The target was a DNA cytosine methyltransferase from Cyanophyceae, possibly a single domain of it.

Target sequence: MINKVADNSQISFQGDSYIHWINHLLQPKINSKLPVVVDLFAGCGGLSLGFEAQGFPTISFENNTDAATTYSLNLQGECHCLTLKETTPLPPFKVLIGGPPCQPFSVGGKQKGLGDKRDGFPIFTKAVEIHQPDIFLIENVRGLLYKSRFHLEQLIKVFQNFNYLVEFKLLNAVISGSLDR

Starting nanobody (VHH) binder, numbered sequentially along the chain: EVQLLESGGGLVQPGGSLRLSCAASGRTFSIRSMGWFRQAPGKGREFVATIFFTSELIYYGDSVKGRFTISRDNSKNTAYLQMNSLRAEDTAVYYCAATDRKVTVLDDPDQYDYWGQGTQVTVSS

Co-folded model of the target and the binder:
Amino acid sequence: MINKVADNSQISFQGDSYIHWINHLLQPKINSKLPVVVDLFAGCGGLSLGFEAQGFPTISFENNTDAATTYSLNLQGECHCLTLKETTPLPPFKVLIGGPPCQPFSVGGKQKGLGDKRDGFPIFTKAVEIHQPDIFLIENVRGLLYKSRFHLEQLIKVFQNFNYLVEFKLLNAVISGSLDR
Amino acid sequence: EVQLLESGGGLVQPGGSLRLSCAASGRTFSIRSMGWFRQAPGKGREFVATIFFTSELIYYGDSVKGRFTISRDNSKNTAYLQMNSLRAEDTAVYYCAATDRKVTVLDDPDQYDYWGQGTQVTVSS
């Protein structure tokens, strides 16, 4: 009848124990048997957070130190703070996600899309070509669609040439592909 | 608590090779990465190499790429640093480092919690 109060101090939620218990309840459960998700240009981890919430293990890459630190604090996966190159080694994975930066296209501007040095899309497309993930997902391509439909169509053709079935969704300006065979 | 024990240092001529070993003991199940830093007289600790246990990703400092190879023995919680084509500027105390935290800035010594005692490597004519 009163023993619950006496036991409360040994399984207490007071102080650091309570905070630890709450934090544990809020953490996603990672299923190591699910495919690894690699997140290129991860930012603070918004895209990866959705995958971790479904149990997917993540490994991410981001060159902004503050963003990478935020990722590491809020997600269970590693975030390696470095500037991606086409030669950057990647772990084995089946899912490739990311939000590569793109330079805005202007009306009088250049046909630079995938060729622009500040553009992260060539690094992402090379990673898809080399590693052949089962699925890829690119977020934040609204700038491509909004400013130049032609460049979006060229990007889609690049992935189709890598033998992907490509889909985009305007709602979140997301491009995704699944490996055809 | 993780304890790191280094071995393999010594005196070698330019162009020679050495292999360093770092054995981890204690609560080794929590280790996420092991690596090597070095410190020459009058200098700060310089990142040499690291290996991440789950991803198996390997990174090298620019000054040692192509000459040094880091590896590990998964069954022994031991990391190795094979140092080839040694040069006078490789002379330093080499420290094994390990961490059980998620590392974001891999060449920052402050992100590594456990350190060995250091082993001297001297490259001299």

Every structure and binding outcome described here was predicted by computation, and nothing was measured.

## Mutant 1

The starting design, the first reference, received T104F, L106Y and D110A in CDR3. T104 had touched target A68 and formed a backbone hydrogen bond with C81, while L106 and D110 had no lasting contacts. The mutant outperformed the reference in silico and replaced it, carrying all three mutations forward.

F104 lay against target E78 and H80 and paired its backbone with C79 as well as C81. Y106 reached target L82, and A110 stayed clear. Elsewhere, binder S55 gained a hydrogen bond to target E78, K102 a backbone bond to C79, and V103 a contact with A68. Fuller pairing with the target's strand may have helped, though no mutation was isolated.

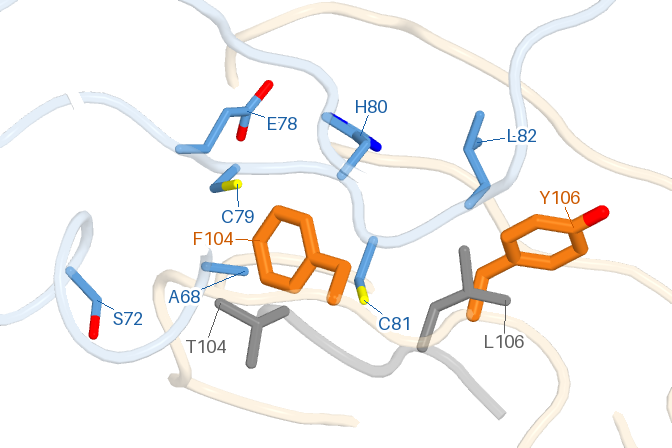
T104F and L106Y near target E78, C79, H80, C81 and L82, with old side chains in gray, new ones in orange and target residues in blue. Dashes in these pictures mark polar contacts in a single prediction; only those that persist from model to model count as bonds in the text.

## Mutant 2

F52L, T54P and S55N altered CDR2, where F52 had rested on target H80, T54 had grazed E78 and S55 had hydrogen-bonded to E78. The result was a large predicted loss.

L52 still met target H80 and P54 contacted E78, but N55 only brushed I59, E78 and H80. The binder shifted, separating its L57 from target P89 and L90 and breaking the Y59 hydrogen bond to H80. The smaller residue at 52 or the rigid proline may have unseated the loop.

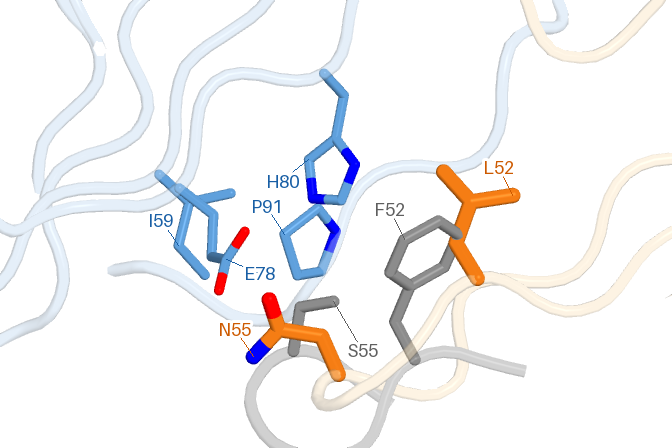
S55N and F52L beside target I59, E78 and H80.

## Mutant 3

This mutant combined L57V, V103L and F104W. L57 had covered target F61, H80, P89, L90 and P91, V103 had touched A68 and S72, and F104 had lain along the E78–C81 strand. It scored far below the reference.

V57 retained only target H80 and P91, and L103 scarcely reached C79. W104 turned toward the target helix at A68, T69 and S72, hydrogen-bonding to T69 but giving up the backbone bond to C79. Valine was probably too short for the hydrophobic patch, though the CDR3 rearrangement may also have contributed.

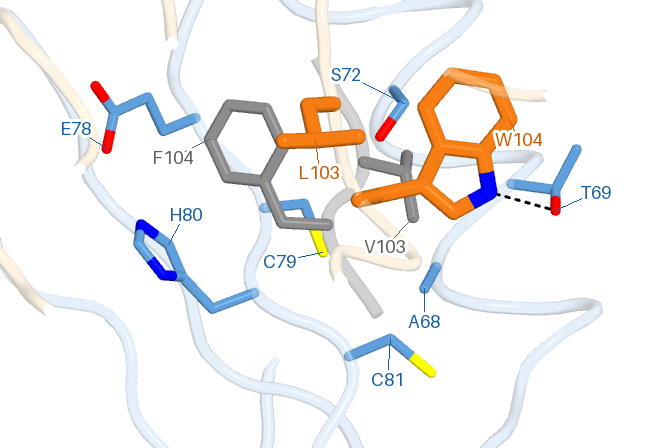
F104W and V103L between target A68, T69 and S72 and the E78–C81 strand.

## Mutant 4

S55A, L57A and V103G shortened side chains that had contacted target E78, the F61 and P89–P91 patch, and A68 and S72, respectively. The calculation strongly disfavored the combination.

The binder could not be placed reliably, so no new contacts could be assigned. Removing a hydroxyl and much nonpolar surface at once plausibly left too little to anchor the loops.

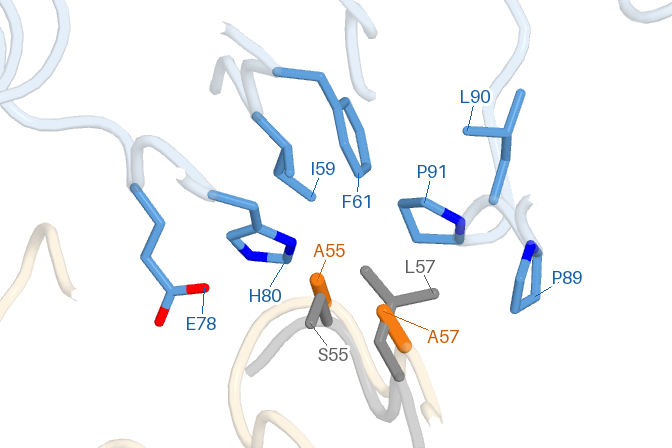
L57A and S55A with target F61, E78, H80 and P89–P91.

## Mutant 5

F52W, K102R and F104Y each substituted a chemically related residue. F52 and F104 had both touched target H80, and K102 had hydrogen-bonded to the backbone of S72, L75 and C79. These mutations were expected to reduce affinity.

R102 reproduced the lysine's contacts, and W52 added target E78. Y104, however, only skimmed C79 and C81, without the earlier backbone bonds. Weaker strand pairing offered a possible explanation, although the bulk of W52 could also have mattered.

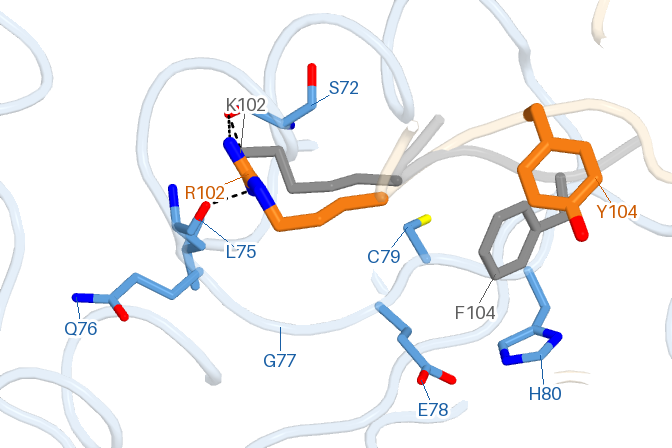
K102R and F104Y near target S72, L75, Q76 and C79.

## Mutant 6

L57I, V103R and Y106S replaced binder residues that had contacted the target's F61 patch, A68 and S72, and L82, respectively. The mutant scored about level with the reference, which was retained.

I57 kept target F61, H80 and P91 but not P89 or L90. R103 lay against A68 and hydrogen-bonded to T69, while S106 left the interface. Isoleucine apparently preserved enough hydrophobic coverage, and the L82 contact seemed dispensable here, though the new hydrogen bond may have offset small losses.

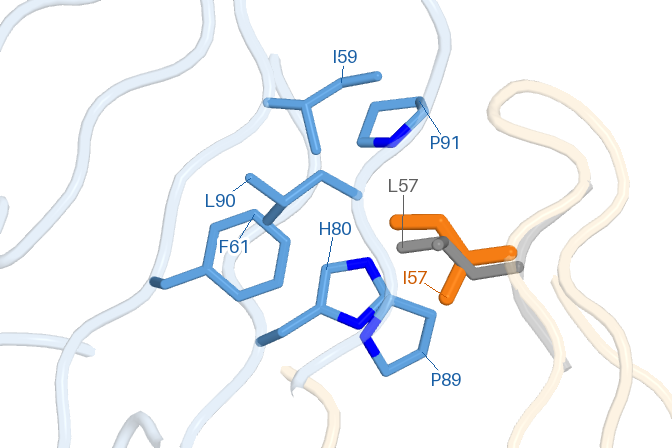
L57I against target F61, H80 and P89–P91.

## Mutant 7

F52W, T54V and Y59L were introduced in CDR2. F52 had contacted target H80, T54 had lightly touched E78, and Y59 had hydrogen-bonded to H80 while also meeting L82 and P89. The mutant underperformed in silico.

W52 touched target E78 and hydrogen-bonded to H80, and V54 remained marginal. L59 kept only P89, while binder L57 lost target P91 and K102 lost Q76. Leucine's side chain cannot hydrogen-bond, and the new bond from W52 apparently did not compensate.

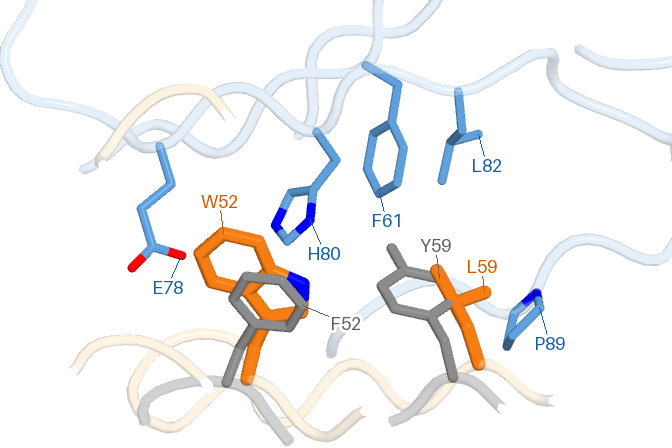
Y59L and F52W around target E78, H80, L82 and P89.

## Mutant 8

This mutant carried T54R, K102P and F104T. T54 had been at the edge of target E78, K102 had bonded to the backbone of S72, L75 and C79, and F104 had touched E78 and H80. The calculation showed essentially no change, and the reference stood.

R54 stayed peripheral, and P102 merely touched target S72. T104 contacted A68 and C79 and kept the backbone bond to C81. Binder F52 and S55 made additional contact with target E78, whereas V103 left the helix and L57 left P89. Neither the lysine's bonds nor a ring at 104 appeared indispensable in this combination.

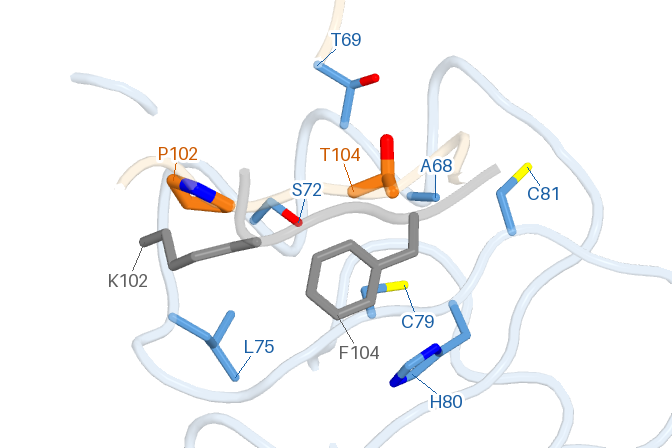
F104T and K102P near target A68, S72, L75, C79 and C81.

## Mutant 9

Y59E, V103E and V105G replaced binder residues that had contacted target H80, L82 and P89, the A68 and S72 face, and C81, respectively. A large predicted loss followed.

The modelling found no dependable binding arrangement. Carboxylates are costly to bury against largely uncharged surfaces, and glycine may have loosened CDR3 where it met the target strand, but these effects could not be separated.

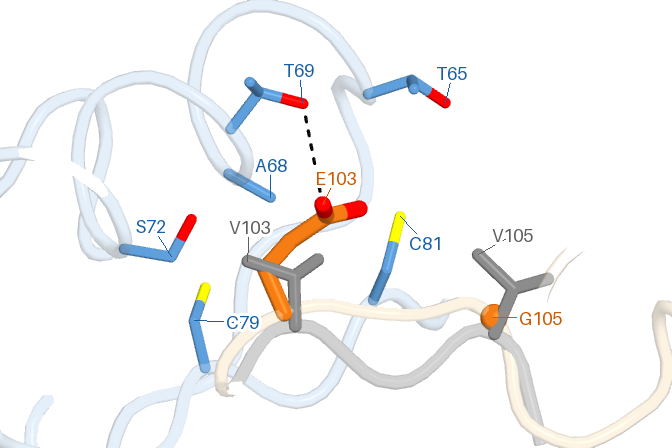
V103E and V105G with target A68, S72, C79 and C81.

## Mutant 10

Y59D accompanied the aromatic exchanges F104Y and Y106F. Y59 had hydrogen-bonded to target H80, F104 had lain along E78–C81, and Y106 had touched L82. The mutant scored well below the reference, by a wide margin.

Y104 and F106 preserved their predecessors' contacts, including the backbone bonds, whereas D59 no longer engaged the target. That pointed to the short, charged aspartate as the likeliest cause. Y104 could not be cleared, having also appeared in mutant 5.

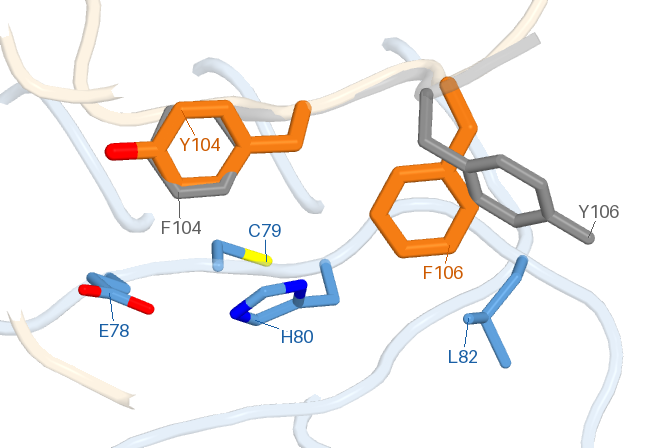
F104Y and Y106F beside target E78, C79, H80 and L82.

## Mutant 11

L57E, Y59E and V103H changed the binder residues facing the target's F61 patch, H80 and L82, and A68 and S72. The set was expected to reduce affinity sharply.

No trustworthy complex emerged. Two neighboring negative charges probably suited the nonpolar surface around target F61 and P89–P91 poorly, and the part played by H103 remained unclear.

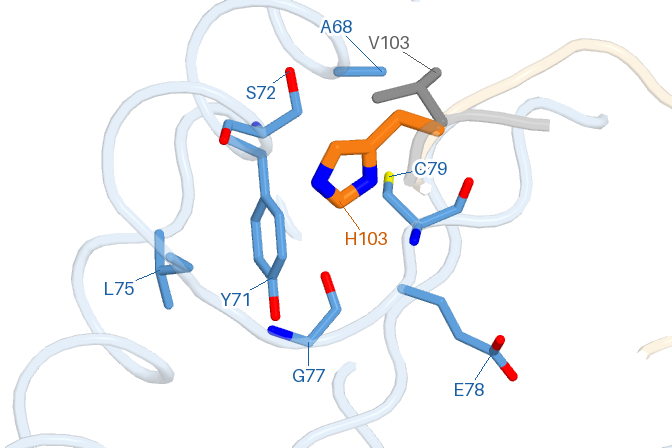
V103H, laid onto the reference pose, near target A68, Y71, S72 and C79.

## Mutant 12

S55D, K102R and F104D were combined. S55 had hydrogen-bonded to target E78, F104 had rested against that same residue, and K102 had bonded to the S72 and L75 backbone. The mutant fell far short of the reference in silico.

Its position on the target was unresolved. Both aspartates would have sat near target E78, making charge repulsion a plausible cause, especially as R102 had preserved the lysine's contacts in mutant 5.

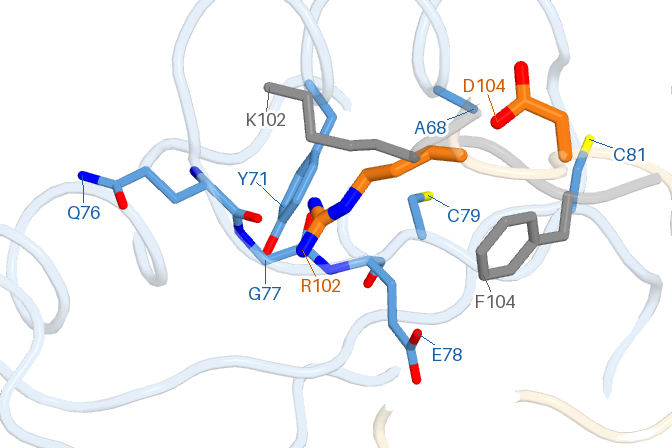
K102R and F104D, laid onto the reference pose, near target Q76, E78, C79 and C81.

## Mutant 13

F52K, L57I and F104Y altered binder residues that had all touched target H80, with L57 also covering the F61 patch and F104 meeting E78. This mutant was heavily disfavored by the calculation.

The prediction did not settle on a credible interface. Because I57 and Y104 had each appeared in well-defined complexes, suspicion fell mainly on K52, which put a flexible, charged chain where a ring had rested on target H80.

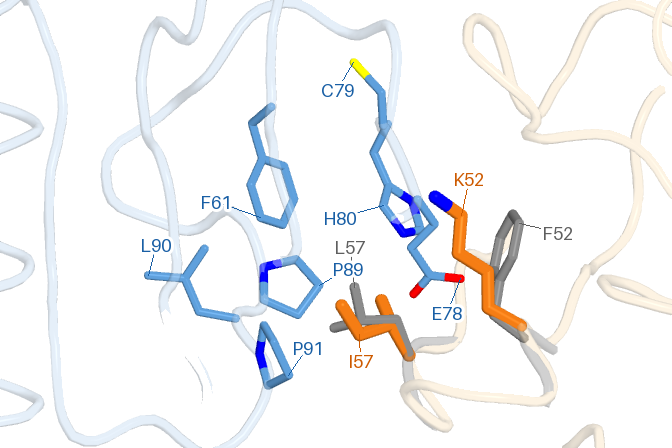
L57I and F52K, laid onto the reference pose, near target F61, E78, H80 and P91.

## Mutant 14

This mutant carried E56G, Y59H and F104T. E56 had made no persistent contact, Y59 had engaged target H80, L82 and P89, and F104 had paired with C79 and C81. The outcome was a predicted gain, and the mutant became the reference with all three mutations.

H59 kept the contact and hydrogen bond with target H80. T104 touched A68 and C79, kept the C81 backbone bond and hydrogen-bonded to S72, while G56 stayed off the target. Binder F52 gained target E78, although L57 lost P89 and K102 lost Q76 and its backbone bond to C79. The S72 bond, or removal of a negative charge from the loop facing E78, may have helped, but neither was tested alone.

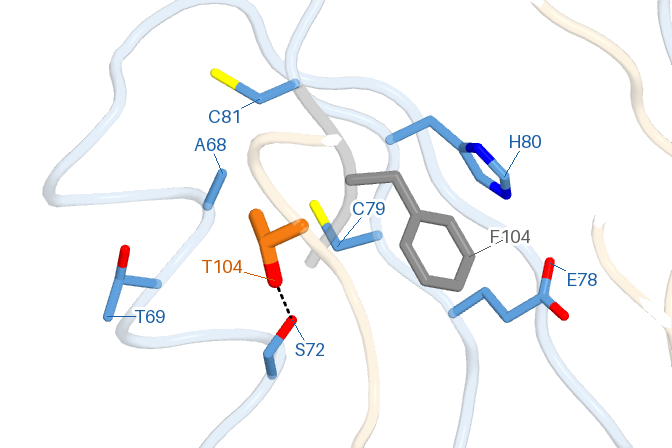
F104T near target A68, S72, C79 and C81.

## Mutant 15

H59Y, D100E and K102P were made in the new reference. H59 had hydrogen-bonded to target H80, D100 had no stable contact, and K102 had bonded to the S72 and L75 backbone. The mutant scored far below the reference.

Y59 kept the H80 bond and regained target L82 and P89, while E100 remained unengaged. P102 only touched S72, and binder T104 lost its hydrogen bond to that residue. Losing the polar contacts around S72 may have been costly, but P102 had been tolerated in mutant 8, so the contacts did not fully explain the drop.

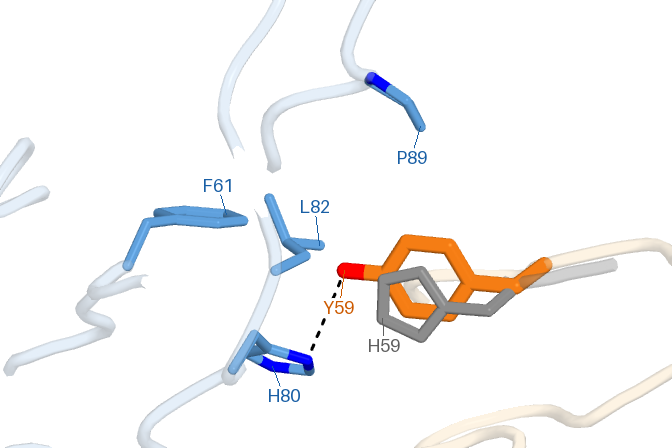
H59Y beside target F61, H80, L82 and P89.

## Final design and target preferences

Mutant 14 was the best design overall, scoring far above the start with a confidently predicted interface. It retained E56G, Y59H, L106Y and D110A, with position 104 back at threonine.

Final sequence: EVQLLESGGGLVQPGGSLRLSCAASGRTFSIRSMGWFRQAPGKGREFVATIFFTSGLIHYGDSVKGRFTISRDNSKNTAYLQMNSLRAEDTAVYYCAATDRKVTVYDDPAQYDYWGQGTQVTVSS

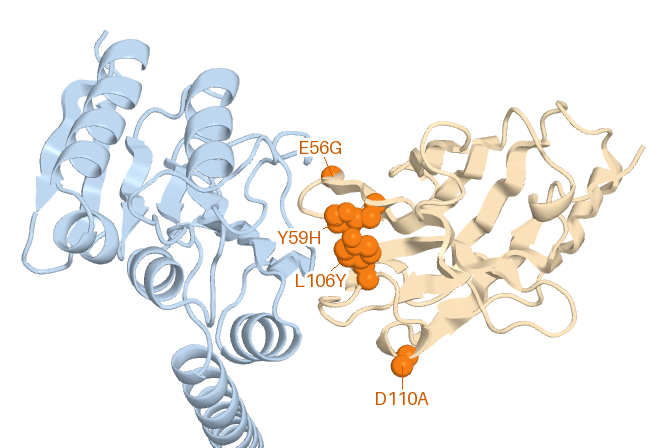
The final complex, with the target in pale blue, the binder in pale orange and side chains that differ from the start as orange spheres.

The predictions favored a binder that engaged the target's E78–L82 strand with both CDR2 and CDR3, although every mutant combined several mutations and single-position preferences remained inferences. In CDR2, they favored phenylalanine at 52 against target E78 and H80, serine at 55 bonding to E78, and leucine, or possibly isoleucine, at 57 on the F61, L90 and P91 patch. Position 59 did best with a ring able to hydrogen-bond to H80, either histidine or tyrosine.

In CDR3, the calculations favored backbone pairing between position 104 and target C81, with threonine also reaching S72 and phenylalanine a workable alternative. Binder V105 against target C81 and K102 bonded to the S72 and L75 backbone completed the interface, with Y106 on L82. The K102 and Y106 contacts were each dispensable in one combination.

The predictions argued against combinations with acidic residues at binder positions 55, 57, 59, 103 or 104, where they would face target E78 or largely uncharged surfaces. Mutants that shortened L57, replaced F52, or put tyrosine or tryptophan at 104 were also consistently disfavored.